# Nanobody Mutations Against a DUF2795 Domain

The binder covers a surface made of helices and an adjoining glycine-rich loop, where charged and hydrophobic side chains lie close together. The target is a DUF2795 domain-containing protein from a Chloroflexota bacterium, and the binder is a nanobody.

Target sequence: MLPRAEPKDWEEILELLEFPASLSEIMKRARDIGGIDHEVHEIIGRLPRDRYDSLEDFLKDIRKTYLADGIAPDKFPV

Starting binder: DVQLQESGGGLVQAGGSLRLSCAASGSVSLIKVMGWWRQAPGKEREFVARINDRGETVLADSVKGRFTISIDSAENTLALQMNRLKPEDTAVYYCFAIADDTYWGQGTQVTVSS

Predicted starting complex, target first:
């Protein structure tokens, strides 16, 4: 199984985030940017925590979400 | 703070062209993305196009091939060239900029008559 989002699709939001941030702030930034890939929005909306202290913590939860969706680790776009 | 001022809206017949401009002022060195959203009466806002500080662009599928986004970095002026306009392009077009926060212009009306 492969993700539909490419690494560049994630980079478009990741390079514009500042941490620490709440999930609602992250989702607002993603909505405000516009044209962000549908899968990126979907993954972010399913993340388990309300607040992330660092980019690393945010990426860890994204990877866990992909893994739970059946994506092999060598295919993660992040 | 970033201030945005749109211009170039108006009335045009279907098939025609318009060029929108958005002048940015204030803390312009912080801007990483600029672009356009639009909102038709009674509809939700719709993403149109954006350009980042490396010149990379994204356009909505509904406008690809018809609209072109560009920026004059020396002037901090964003442009949207709109060609082959359709009545469904009728909306208020809002310039936006992403920096420390998201900033919006006041909007410019584009009306496309059939």
């Amino acid at each position: 199984m492969l993700p539909r989002a490419e690494p560049k699709d994630w980079e478009e939001i990741l390079e514009l985030l500042e941490f620490p941030a709440s999930l609602s702030e992250i989702m607002k930034r993603a909505r405000d940017i516009g044209g962000i890939d549908h899968e990126v929005h979907e993954i972010i909306g399913r993340l388990p925590r309300d607040r992330y202290d660092s980019l690393e913590d945010f990426l860890k939860d994204i990877r866990k979400t992909y893994l739970a969706d059946g994506i092999a680790p060598d295919k993660f776009p992040v | 703070d970033v201030q945005l001022q749109e211009s170039g809206g108006g009335l045009v017949q279907a098939g025609g062209s318009l060029r929108l401009s958005c002048a940015a002022s204030g803390s312009v060195s912080l801007i990483k993305v600029m672009g356009w959203w639009r909102q038709a009466p009674g509809k939700e806002r719709e993403f149109v196009a954006r350009i980042n500080d490396r010149g990379e662009t994204v356009l909505a599928d509904s406008v690809k091939g018809r609209f072109t986004i560009s920026i004059d970095s020396a002037e901090n002026t964003l442009a949207l060239q709109m060609n082959r306009l359709k009545p469904e392009d009728t909306a208020v077009y809002y310039c936006f900029a992403i920096a420390d926060d998201t900033y919006w212009g006041q909007g410019t009306q584009v009306t496309v008559s059939s």

All structures and outcomes here come from computational prediction, not from measurement. Residues are numbered sequentially along each chain, without an antibody numbering scheme. Each candidate is built from and compared with the template, the best design so far.

1. This candidate has phenylalanine in place of Arg50 and lysine in place of Arg54, both in CDR2. Arg50 forms a salt bridge with target Glu12, rests against Ile33 and hydrogen-bonds to the backbone of Gly34 and Gly35; Arg54 pairs with target Glu15. Is the prediction a gain, a loss or a wash? Result: A loss, with no reliable bound structure. Phenylalanine cannot supply arginine's polar bonds, a plausible cause, but the two mutations cannot be judged separately.

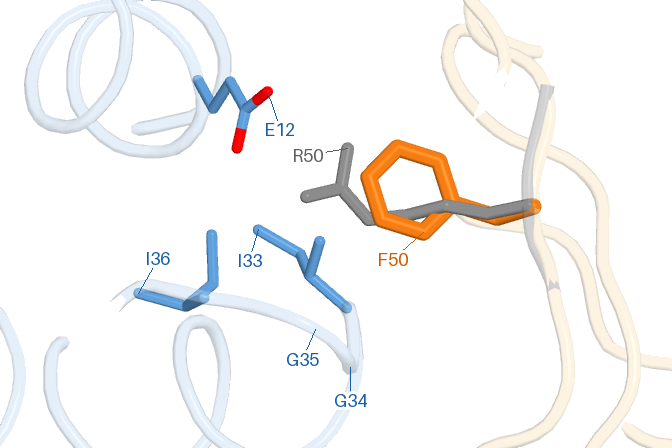
Phenylalanine in place of Arg50, overlaid on the template's pose near target Glu12 and Ile33 to Ile36, with the old side chain gray, the new one orange and target residues blue. Dashes in these pictures mark polar contacts in a single prediction; the discussion ignores those that don't recur across predictions.

2. Val58 in CDR2 only grazes target Glu12 and Gly35. What happens to predicted affinity with lysine in its place? Result: It rises, and this candidate becomes the template. Lys58 forms a salt bridge with Glu12, lies against Gly35 and hydrogen-bonds to its backbone. The long, positive side chain probably reaches an acidic patch that valine cannot use.

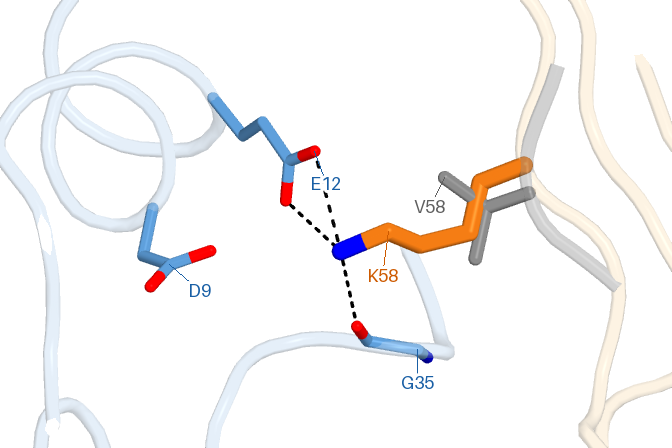
Lysine in place of Val58, with target Asp9, Glu12 and Gly35.

3. Phe96 in CDR3 sits against target Ile33. Does tyrosine in its place weaken the modelled interaction? Result: No, it tightens, and Tyr96 is carried forward. The ring still meets Ile33, and the added hydroxyl bonds to that residue's backbone. This seems to outweigh the loss of a salt bridge between binder Lys32 and target Glu18.

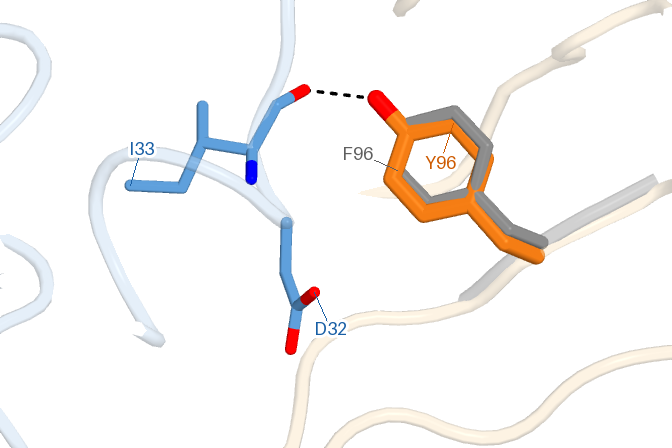
Tyrosine in place of Phe96, with target Asp32 and Ile33.

4. Here serine stands in place of Arg50, which contacts target Glu12, Ile33 and Gly34, and phenylalanine in place of CDR3's Ala99, which brushes target Arg29. Is the binder likely to be stickier? Result: No, it is predicted to be far less sticky, and its placement on the target is uncertain. Serine may be too short to replace arginine, or phenylalanine may crowd CDR3; either or both could be responsible.

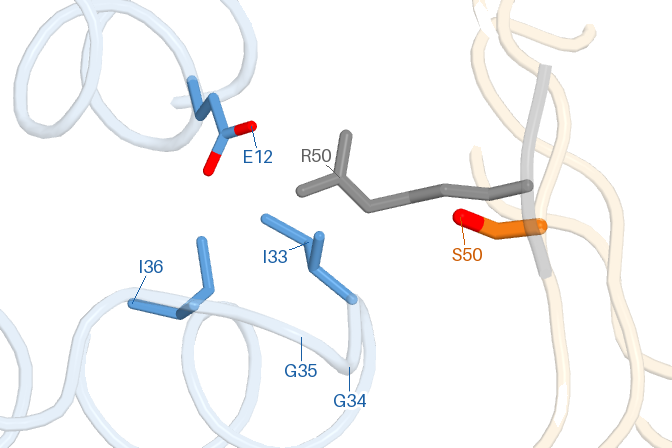
Serine in place of Arg50, with target Glu12 and Ile33 to Ile36.

5. Ile98 in CDR3 nestles against target Arg29, Asp32 and Ile33. Is lysine in its place tolerated? Result: No, much predicted affinity is lost. Lys98 touches only Arg29, bringing like charges together. Binder Asp100 loses its backbone hydrogen bond to Arg29, and binder Thr102 loses contact with Asp32, suggesting that repulsion and poorer fit unsettle the loop.

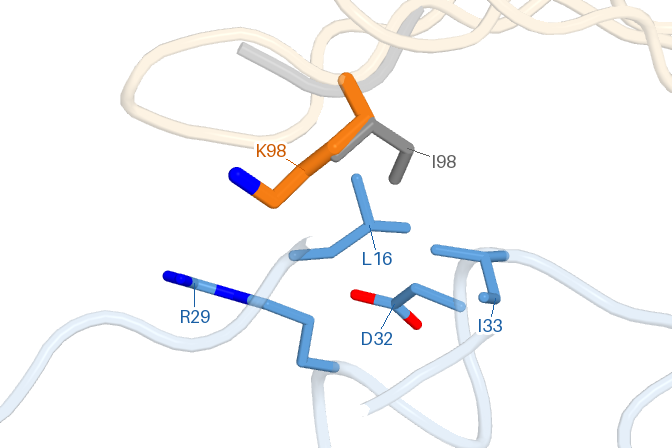
Lysine in place of Ile98, with target Leu16, Arg29, Asp32 and Ile33.

6. Arg50 links target Glu12 with Ile33 and the Gly34 backbone. Would histidine in its place make predicted binding better or worse? Result: Worse. His50 touches Ile33 and bonds to its backbone, but the Glu12 salt bridge and Gly34 bond are gone. Shorter and mostly uncharged, histidine apparently cannot span the same site.

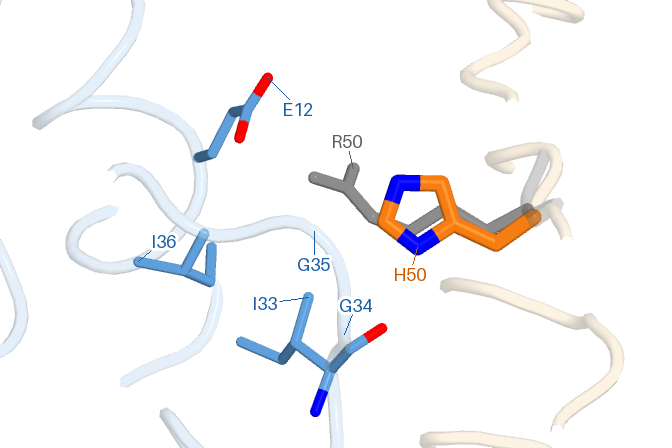
Histidine in place of Arg50, with target Glu12 and Ile33 to Ile36.

7. Thr102 in CDR3 lies against target Asp32 and hydrogen-bonds to it. Is tyrosine in its place a predicted gain, loss or wash? Result: A large loss. Tyr102 touches Asp32 without the hydrogen bond, while binder Ile98 slips away from Arg29 and Asp32, and Lys58 no longer rests on Gly35. The rigid ring probably misplaces its hydroxyl and disturbs the fit.

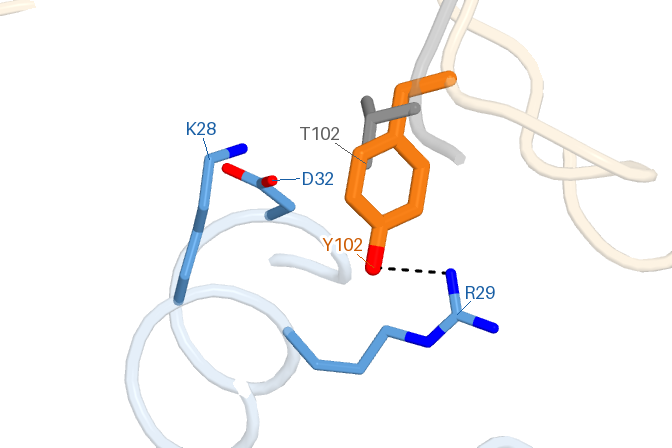
Tyrosine in place of Thr102, with target Lys28, Arg29 and Asp32.

8. Asp101 in CDR3 skims target Lys28 and Arg29. What happens to computed affinity with serine in its place? Result: It rises, and Ser101 enters the template. Serine makes only glancing contact with Arg29, so the contacts do not explain the gain.

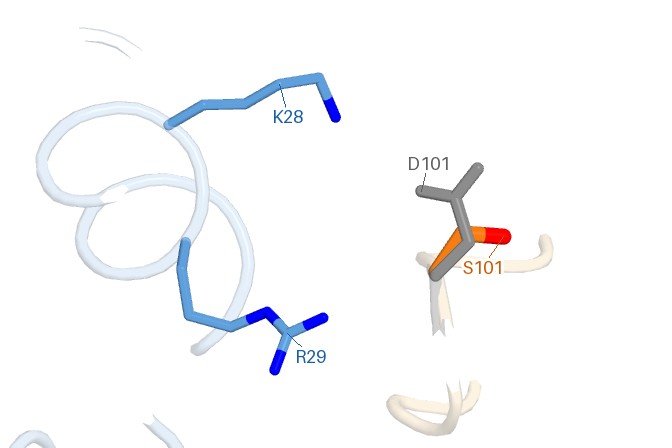
Serine in place of Asp101, with target Lys28 and Arg29.

9. Does valine in place of Thr102, a hydrogen-bond partner of target Asp32, weaken the predicted interaction? Result: Yes. Val102 still touches Asp32 but cannot hydrogen-bond to it. Elsewhere, binder Ile98 loses contact with Asp32, and backbone hydrogen bonds vanish between Lys58 and target Gly35 and between Ala99 and target Arg29. Valine closely matches threonine's shape, so the missing hydroxyl is the likely cause.

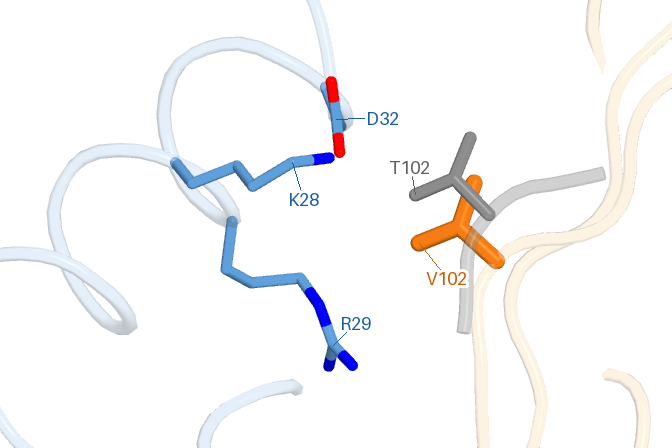
Valine in place of Thr102, with target Lys28, Arg29 and Asp32.

10. This candidate has asparagine in place of Ser101, which grazes target Arg29, and arginine in place of Thr102, which hydrogen-bonds to target Asp32. Is it likely to be stickier? Result: Yes, it is predicted to be stickier, and both mutations join the template. Arg102 lies against Asp32, forms a salt bridge with it and bonds to its backbone; Asn101 stays peripheral. Binder Arg50 regains its bond to Gly35 as Lys58 loses its own, and Ile98 and Asp100 let go of Arg29. The new charge pair may help, but this comparison cannot divide the credit.

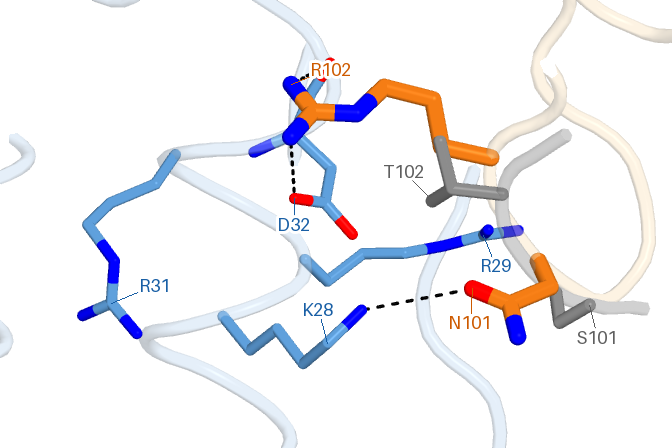
Asparagine in place of Ser101 and arginine in place of Thr102, with target Lys28, Arg29, Arg31 and Asp32.

11. Arg102 engages both the charge and the backbone of target Asp32. Is threonine in its place tolerated? Result: No, predicted affinity falls. Thr102 hydrogen-bonds to Asp32, and the surrounding contacts revert to their earlier arrangement. Because Asn101 is unchanged, this isolates a benefit from arginine, probably through its salt bridge.

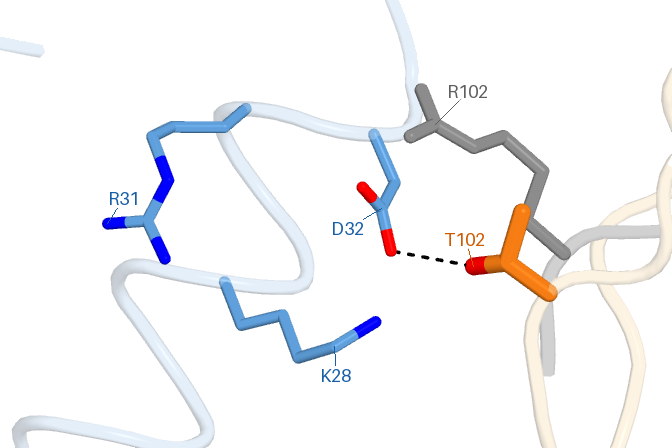
Threonine in place of Arg102, with target Lys28, Arg31 and Asp32.

12. Arg50 contacts target Glu12, Ile33, Gly34 and Gly35. Would leucine in its place make modelled binding better or worse? Result: Far worse, and no dependable complex emerges. Leucine might suit Ile33, but it offers nothing to Glu12 or the glycine backbone. As with histidine, the loss suggests that this position needs both reach and charge.

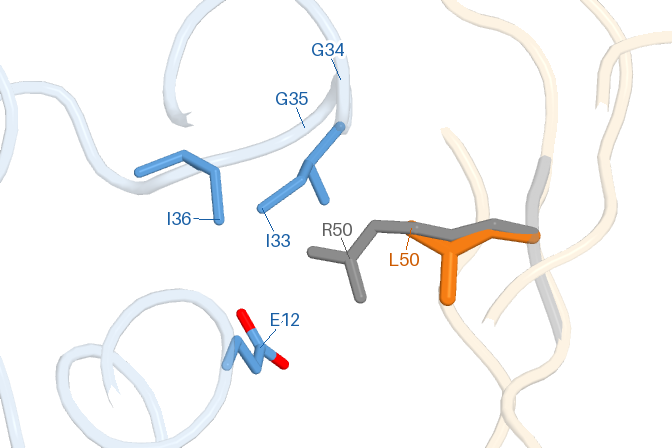
Leucine in place of Arg50, overlaid on the template's pose near target Glu12 and Ile33 to Ile36.

13. Is glutamine in place of Arg102, the salt-bridge partner of target Asp32, a predicted gain, loss or wash? Result: A large loss. Gln102 still touches Asp32 and bonds to its backbone, but has no charge to pair with it. Binder Arg50, Ile98 and Ala99 also lose contacts with Gly35, Asp32 and Arg29, respectively. Bonding to the Asp32 backbone alone appears insufficient.

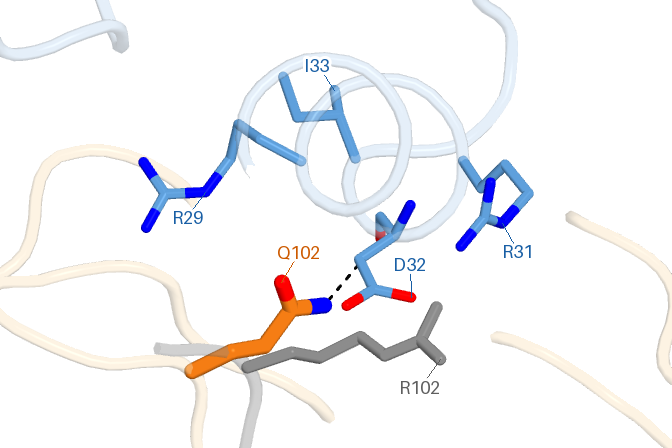
Glutamine in place of Arg102, with target Arg29, Arg31, Asp32 and Ile33.

14. Ile98 now rests against target Asp32 and Ile33. What happens to predicted affinity with phenylalanine in its place? Result: It falls sharply. Phe98 keeps those contacts and also reaches Arg29, but binder Ala99 loses its backbone hydrogen bond to Arg29. The ring may be too bulky for a site that, given the lysine result, seems to prefer a compact hydrophobic group.

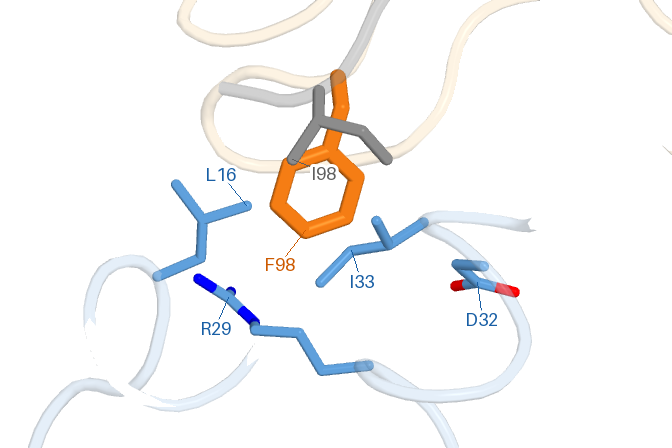
Phenylalanine in place of Ile98, with target Leu16, Arg29, Asp32 and Ile33.

15. Asn101 lightly touches target Lys28, Arg29 and Asp32. Does aspartate in its place weaken the computed interaction? Result: No, it is essentially unaffected, and the template keeps Asn101. Asp101 forms a salt bridge with Lys28 but also approaches the negative Asp32, so attraction and repulsion may cancel.

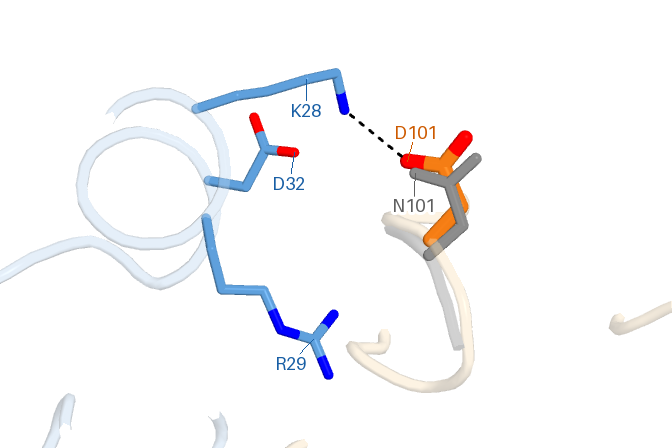
Aspartate in place of Asn101, with target Lys28, Arg29 and Asp32.

16. Is serine in place of Arg102, which pairs with target Asp32, likely to make the binder stickier? Result: No, it is predicted to be less sticky. Ser102 touches and hydrogen-bonds to Asp32, and the surrounding contacts shift just as with threonine. A hydroxyl seems only a partial substitute for the salt bridge.

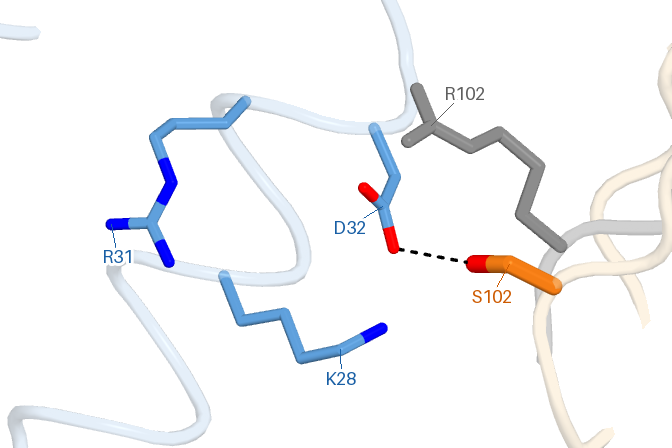
Serine in place of Arg102, with target Lys28, Arg31 and Asp32.

The best design is candidate 10, which differs from the start by Lys58, Tyr96, Asn101 and Arg102. It is predicted to bind far better than the starting nanobody, with a confidently modelled interface.

Final binder: DVQLQESGGGLVQAGGSLRLSCAASGSVSLIKVMGWWRQAPGKEREFVARINDRGETKLADSVKGRFTISIDSAENTLALQMNRLKPEDTAVYYCYAIADNRYWGQGTQVTVSS

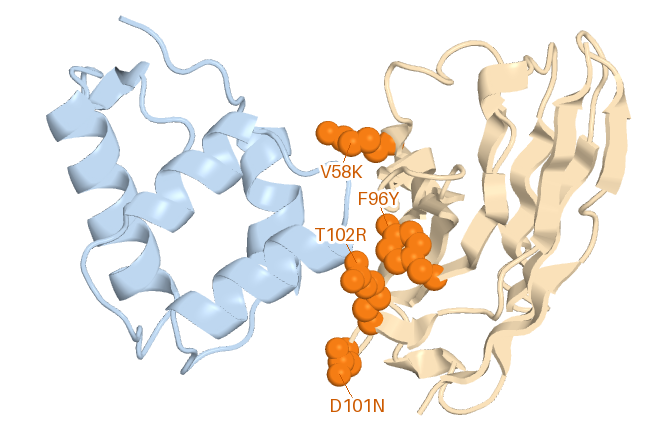
The final complex, with the target pale blue, the binder pale orange and side chains that differ from the start as orange spheres.

The predictions favor long, positive side chains facing this target's acidic residues. Binder Arg50 pairs with Glu12 and bonds to the glycine loop, Lys58 pairs with Asp9 and Glu12, and Arg102 with Asp32. Arg54, never changed alone, pairs with Glu15. Around target Ile33, they favor a compact hydrophobic residue at binder position 98 and a tyrosine at 96 that can also bond to the backbone. Binder Trp37 and Phe47 cover the glycine loop and Lys32 rests on target Leu16, though these positions are untested.

The changes to avoid, according to the predictions, are replacing Arg50 with a shorter, uncharged residue, putting positive charge or an aromatic ring at 98, and giving up Arg102, especially for a residue that fails to bond with the Asp32 side chain. Position 101 lies at the edge of the interface and appears more forgiving.